# Minibinder substitutions against a Neglectibacter timonensis lipoprotein

The target is a lipoprotein from Neglectibacter timonensis, possibly one domain of it: MMKKSYFSLFLLTAALLLTGCAADKSAGPELRTYAYTASEEPVKPTLQFQEDGQFQFSYSVLSSQILCGAYEVQDDSLLLKAEGDSGIYVFRLNGEFLTFDAKASPKLPGFASIPDGAVFR

Starting binder: QFFEEIEEVYEKFSKQVDDPEFRGILEWVLEKVKKYGGEDFEGYDPEGNLRNVYRQYLLQKELQ

Predicted complex (target, then binder):
């Protein structure tokens, strides 16, 4: 009787190793909360990443909406795929910091004060 | 009507939380919501927003 589960487990393990060949800290964001600390709002915008590959992006407490979904890294670009057909928000990975790419992202509501190049740290 | 509903929710919660800094933040939020008008806030959920404001406020204090 063939042990098909061992082959499946090994193939999954090998695939994980192959996807991890770029094996350094620049491969994705840290699993913590980043904040746009230069914001003029009394409660700063935040971007948080979780182990399950999900994000939460609070662009302003004036909104009742927090953007949530899966994120993906392509080179130095961090793509936030917001649920509910809310678009894909783009940040640039820069070591310890993330910078908002407003030109590549959907337009935020006018009350949101996050300019292009805003540094989330 | 819309701002009145928001004010009632914020006042009720504000009395449950003895935190002057948080109360100041809620006053700021209400002022801005009034300034930008209801057009940007169609379907606004005051209780949901209030929870989000408080959650983000606590998160910010933790990061300080």
């Amino acid at each position: 009787m063939m042990k098909k589960s061992y082959f499946s487990l090994f193939l999954l393990t090998a695939a994980l190793l192959l996807t991890g060949c770029a094996a350094d800290k620049s491969a994705g964001p840290e699993l913590r909360t980043y904040a746009y600390t230069a914001s003029e709002e009394p409660v700063k915008p935040t971007l948080q990443f979780q182990e399950d590959g999900q994000f939460q992006f609070s662009y302003s407490v004036l909104s009742s909406q927090i953007l949530c979904g899966a994120y993906e890294v392509q080179d130095d670009s961090l793509l936030l795929k917001a649920e509910g057909d809310s678009g894909i928000y783009v940040f640039r990975l820069n070591g310890e910091f993330l910078t908002f790419d407003a030109k590549a992202s959907p337009k935020l509501p006018g009350f949101a004060s996050i300019p292009d190049g805003a540094v989330f740290r | 009507q819309f701002f009145e509903e928001i004010e009632e929710v914020y006042e009720k919660f504000s009395k449950q939380v003895d935190d002057p800094e948080f109360r100041g933040i809620l006053e700021w939020v209400l002022e801005k919501v009034k300034k930008y008008g209801g057009e940007d806030f169609e379907g606004y959920d005051p209780e949901g927003n209030l929870r989000n404001v408080y959650r983000q406020y606590l998160l910010q204090k933790e990061l300080q």

Every structure and binding effect described here is computed, and none has been measured.

## R55Y+Q60E

How does the starting binder fare with R55Y+Q60E, both in helix 3? Predicted affinity decreases sharply, and the binder cannot be placed reliably. Arg55 has no stable target contact to lose, but Gln60 hydrogen-bonds to the backbone of target Pro42 and Lys44. Glutamate lacks the amide's donor group, a plausible cause, though the new tyrosine could contribute.

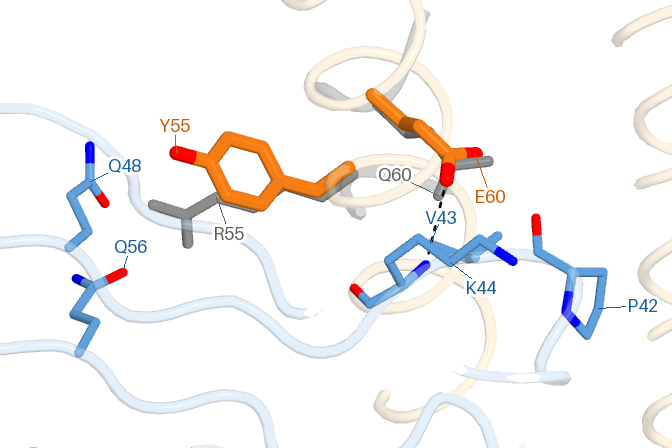
R55Y+Q60E near target Pro42, Lys44 and Gln56, with old side chains gray, new ones orange and target residues blue. In every panel, a dashed line is a polar contact in that particular model; only those that persist from model to model count as bonds in the text.

## W28Y+Q60E

What if Q60E comes with W28Y in helix 2? The design scores far below the start, with no dependable placement. Trp28 lies against target Glu41, Pro42 and Leu62, a surface that tyrosine's smaller ring may cover less well. The recurrence of Q60E makes it a suspect without isolating it.

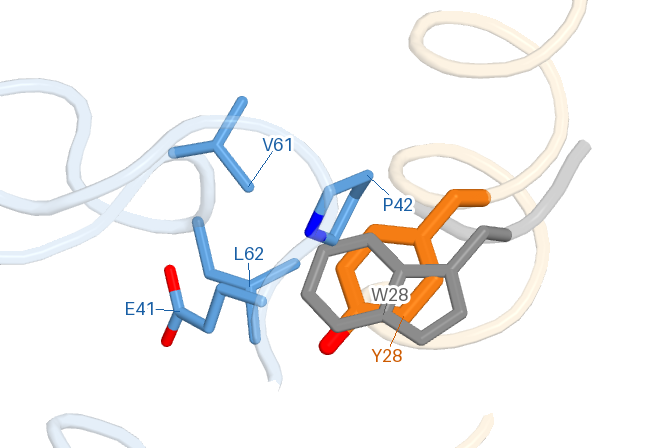
W28Y beside target Glu41, Pro42 and Leu62.

## K32L+Y36I

What does K32L+Y36I do in helix 2? The pair is expected to hurt badly, leaving the binding geometry uncertain. Originally, Lys32 rests on target Leu62 and Tyr36 on target Phe111. Both replacements are hydrophobic but shorter and branched, so reach or shape may matter.

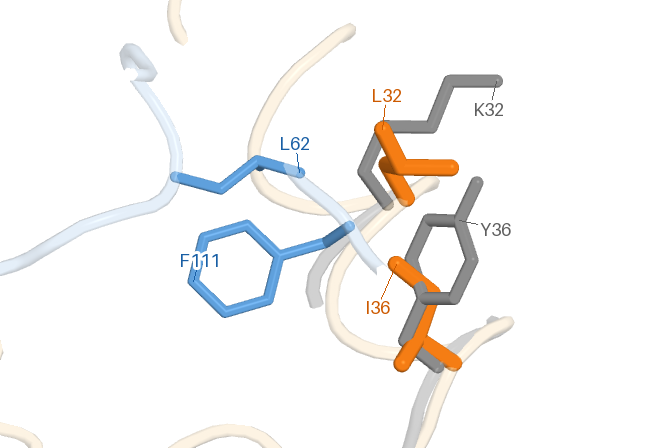
K32L+Y36I with target Leu62 and Phe111.

## V29I+Q56Y

What follows from V29I+Q56Y, in helices 2 and 3? Predicted affinity increases, and this becomes the working design. Ile29 keeps valine's contact with target Leu62 and also reaches Val61.

The binder's Gln56 hydrogen-bonds to target Thr46 and touches Ser58 and Val61. Tyr56 instead bonds to the target's Gln48 and Gln56 and lies against its Ser58 and Ile66. Binder Ile25 and Trp28 gain contacts, while Leu59 loosens from target Thr33. Both larger side chains may fill the interface better, but their contributions cannot be separated.

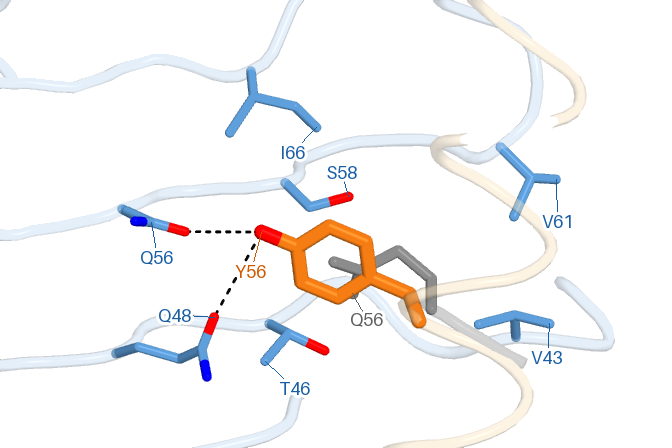
Q56Y among target Thr46, Gln48, Gln56, Ser58 and Ile66.

## N52I+L59T

How does N52I+L59T affect helix 3? The design falls far below the working design in predicted affinity and has no reliable placement. Asn52 hydrogen-bonds to the backbone of target Ser64 and touches Ile66, whereas Leu59 only grazes target Thr33 and Gln48. Isoleucine's side chain cannot make that bond, which is the likelier explanation.

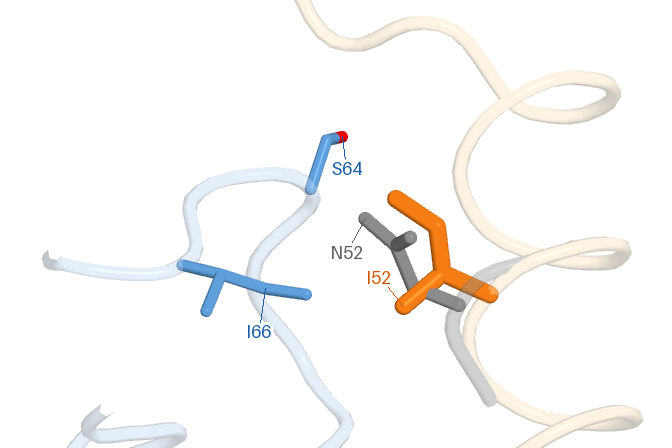
N52I next to target Ser64 and Ile66.

## G48Q

What happens with G48Q in the binder's helix 3? It is expected to help, and joins the working design. Glycine makes no lasting target contact, and glutamine only brushes target Ser64, but binder Tyr44 gains contacts with Ser63 and Ser64. Glutamine favors helices more than glycine does, so it may steady this region.

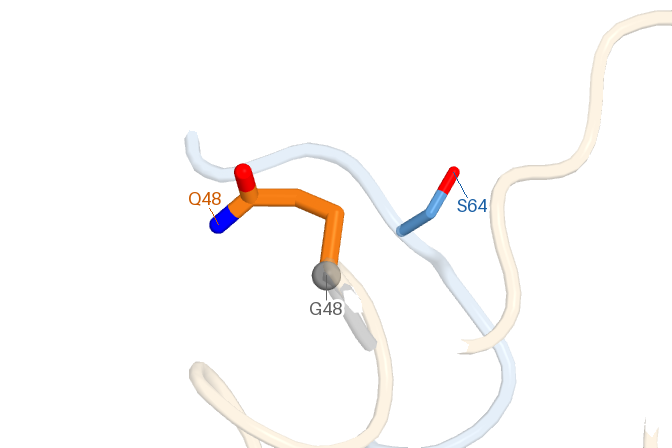
G48Q beside target Ser64.

## Y36L+V53A

How does Y36L+V53A, in helices 2 and 3, compare? Predicted affinity is about unchanged, and neither substitution is kept. Leu36 meets target Phe111 as tyrosine does, while Ala53 retains just a trace of valine's contact with target Val61. Binder Asn49 shifts from target Ser64 toward Leu62 and Ser63, and Tyr44 loses contact with both serines. Gains and losses may cancel.

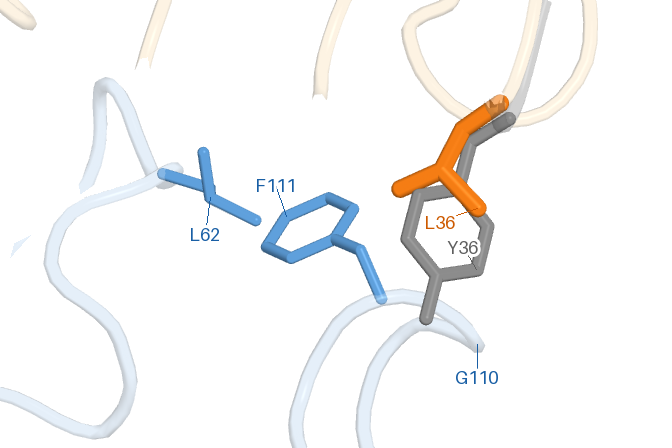
Y36L near target Leu62, Gly110 and Phe111.

## I25H+K32S

What comes of I25H+K32S in helix 2? Predicted affinity drops steeply, and no trustworthy bound arrangement emerges. Ile25 covers target Pro42 and Val43, and Lys32 lies along Leu62. Polar histidine and short serine probably suit these nonpolar surfaces poorly, though either could account for the loss.

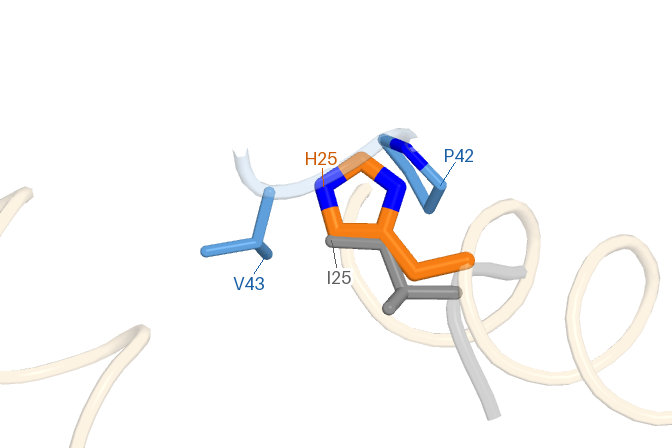
I25H with target Pro42 and Val43.

## Y36R+R55Q

What is the effect of Y36R+R55Q, in helices 2 and 3? It scores level with the working design, which stays as it is. Arg36 preserves the contact with target Phe111, suggesting that an aromatic ring is optional here. Gln55 gives up arginine's hydrogen bond to target Gln56 at no evident net cost.

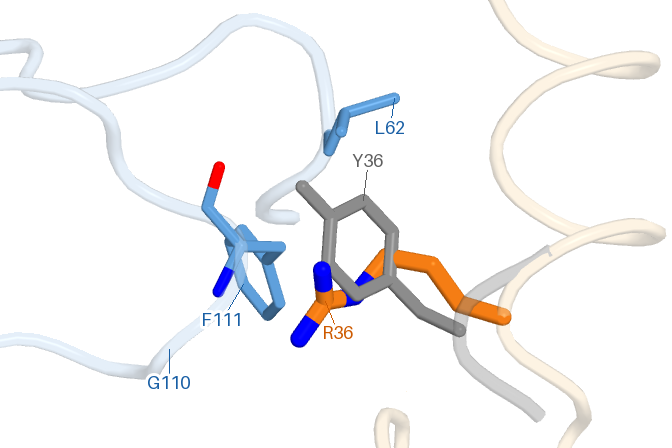
Y36R near target Leu62, Gly110 and Phe111.

## N49W+Y57I

Where does N49W+Y57I, in helix 3, leave the binder? It scores far below the working design, with its position on the target unresolved. Asn49 hydrogen-bonds to the backbone of target Val61 and Ser63 and touches Ser64, while Tyr57 merely skims Val43. Bulky tryptophan probably cannot fit asparagine's polar niche, although Y57I may share responsibility.

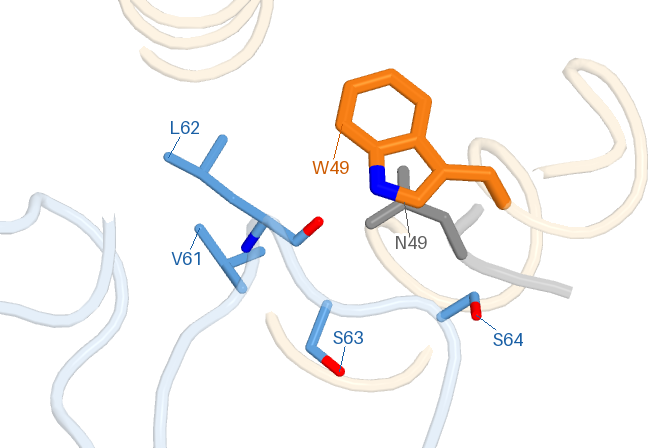
N49W against target Val61, Leu62, Ser63 and Ser64.

## I25V+Y44E

What about I25V in helix 2 plus Y44E in the loop before helix 3? Predicted affinity increases, and both enter the working design. Val25 keeps isoleucine's contacts with target Pro42 and Val43. Tyr44 bonds to the backbone of target Leu62 and leans on Ser63 and Ser64, whereas Glu44 hydrogen-bonds to both serines and to the Ser64 backbone. A carboxylate suits these donors, perhaps outweighing a lost contact between binder Tyr56 and target Thr46.

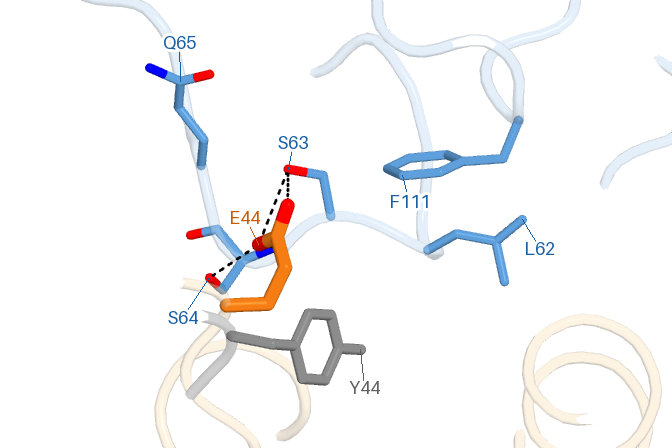
Y44E beside target Leu62, Ser63 and Ser64.

## N49T

What does N49T do on its own in helix 3? It is expected to hurt greatly. Threonine touches target Leu62, Ser63 and Ser64 and bonds to the Ser64 backbone, but loses asparagine's bond to the Val61 backbone. Binder Glu44 also sits less snugly against Ser63. The new contacts apparently cannot replace the reach and geometry of asparagine's amide.

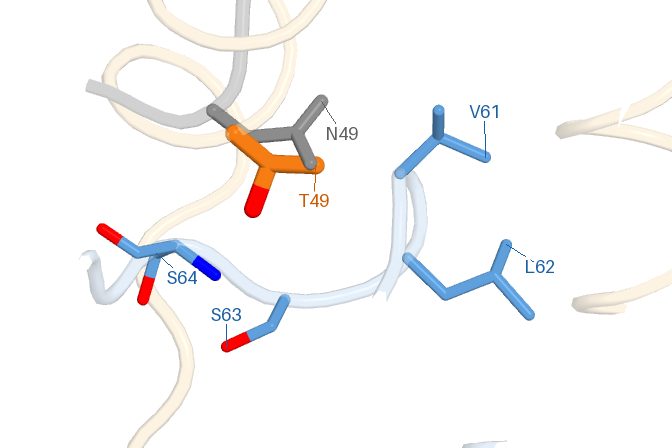
N49T with target Val61, Leu62, Ser63 and Ser64.

## D45L+Y56L

How does the binder respond to D45L+Y56L, in the loop and helix 3? The predicted loss of affinity is large. Leu56 only grazes the target, lacking tyrosine's bond to target Gln56 and its firm contacts with Ser58 and Ile66. Leu45 loses the bond that Asp45 makes through its backbone to target Ser64, and Glu44 lets go of that serine too. Despite a new contact between binder Asp40 and target Phe111, two parts of the interface seem weakened.

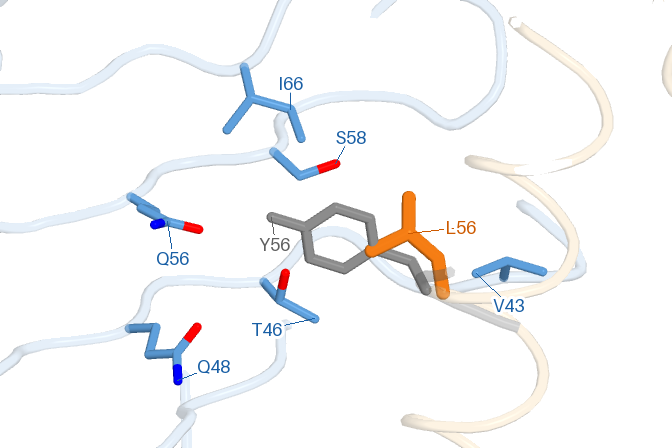
Y56L near target Thr46, Gln56, Ser58 and Ile66.

## V53A

What does V53A do without a partner substitution? Predicted affinity decreases. Alanine scarcely reaches target Val61, which valine contacts firmly, and binder Glu44 loosens against Ser63. The smaller side chain probably leaves a gap. The earlier level result included Y36L and came before I25V+Y44E, so the cost may depend on context.

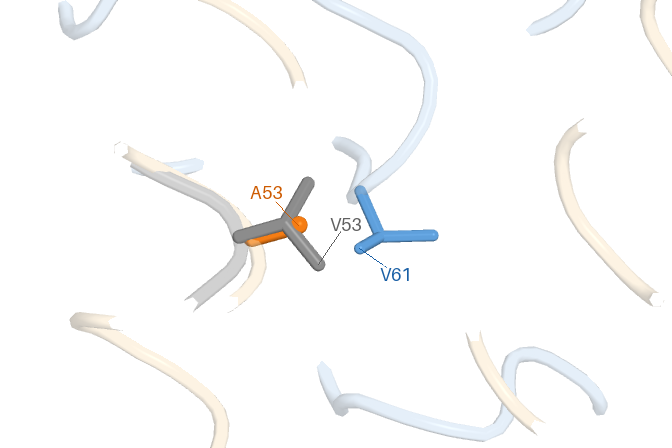
V53A facing target Val61.

## V17I+N49T

What changes when the loop substitution V17I accompanies N49T? The design scores far below the working design. Neither valine nor isoleucine at binder position 17 holds a target contact. Thr49 again trades the backbone bond to target Val61 for one to Ser64, and probably explains the loss.

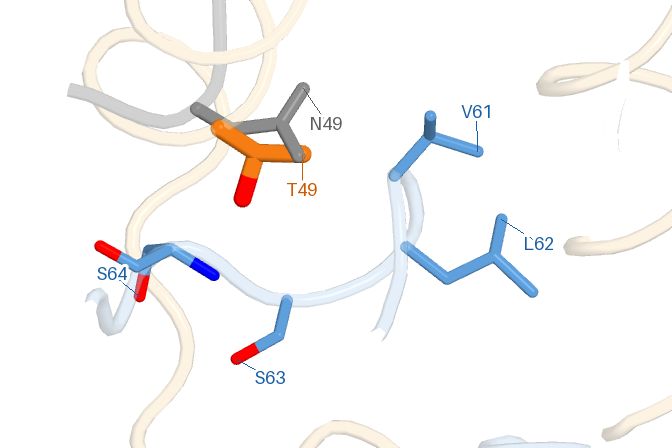
N49T, from V17I+N49T, beside target Val61 and Ser64.

## D40K+N49T

And if N49T is paired with the loop substitution D40K? Predicted affinity decreases steeply. Lys40, like aspartate, makes only glancing contact with target Phe111. Binder Glu44 gains a contact with Phe111 and Gln60 with Val43, but Thr49 still lacks the bond to target Val61, the likely reason for the drop.

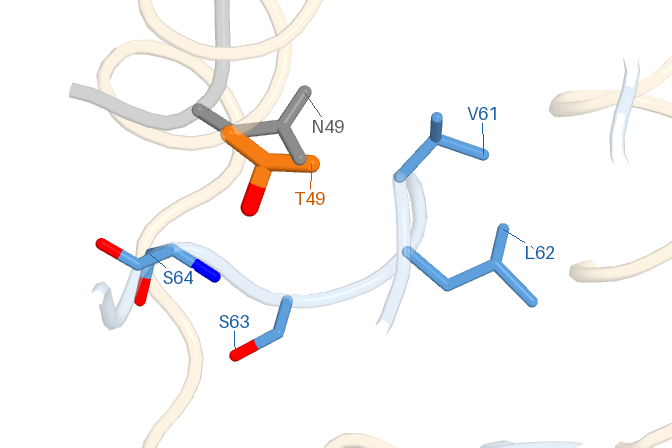
N49T, from D40K+N49T, near target Val61, Ser63 and Ser64.

## E44Y

What happens when E44Y restores the loop's original tyrosine? The reversal is expected to hurt, so Glu44 stays. Tyrosine bonds to the backbone of target Leu62 and touches Leu62, Ser63 and Ser64, but glutamate's bonds to the serines vanish, as does binder Gln48's contact with Ser64. This single substitution supports a role for Y44E in the earlier gain.

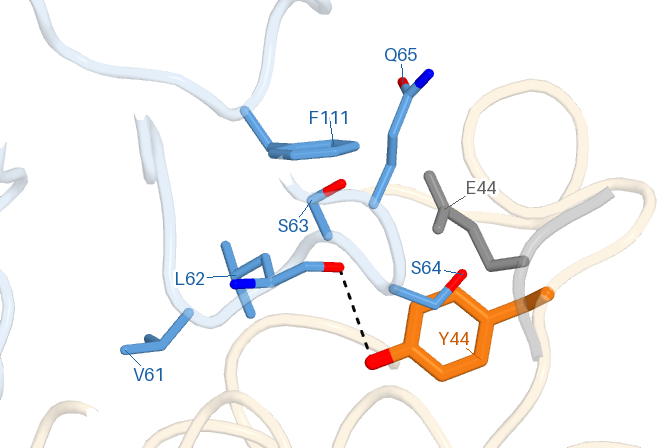
E44Y beside target Leu62, Ser63 and Ser64.

## I25V+V29I+Y44E+G48Q+Q56Y

The best design overall carries these substitutions. It scores far above the start in predicted affinity, and its interface is modelled with confidence.

Final binder: QFFEEIEEVYEKFSKQVDDPEFRGVLEWILEKVKKYGGEDFEGEDPEQNLRNVYRYYLLQKELQ

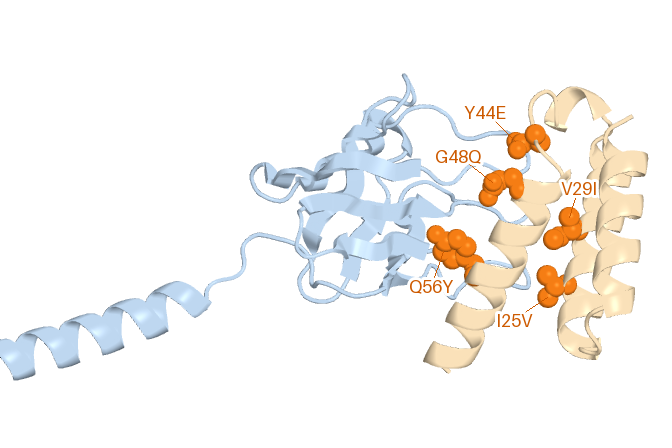
The final complex, with the target pale blue, the binder pale orange and side chains that differ from the start as orange spheres.

## What this target wants from a binder

The predictions favor precise hydrogen bonding to the target's loop from Val61 to Ser64. The clearest preferences are asparagine at binder position 49, bonding to the Val61 backbone, and glutamate at 44, bonding to the serines. Glutamine is preferred to glycine at 48. Asp45 and Asn52 also bond to Ser64, and Gln60 to the backbone of Pro42 and Lys44, though none is tested alone.

Around these bonds, the models favor nonpolar coverage of target Pro42, Val43, Val61 and Leu62 by binder Val25, Trp28, Ile29, Val53 and the long chain of Lys32. Binder Tyr56 offers both a ring and a hydroxyl to the region around target Gln56, Ser58 and Ile66. Position 36, facing target Phe111, appears to accept tyrosine, leucine or arginine.

The predictions argue most directly against threonine at 49, and also against alanine at 53 and tyrosine at 44 in the final context. Paired substitutions suggest avoiding glutamate at 60, hydrophobic replacements at 45, 49 or 52, histidine at 25, and shorter side chains at 28, 32 or 56.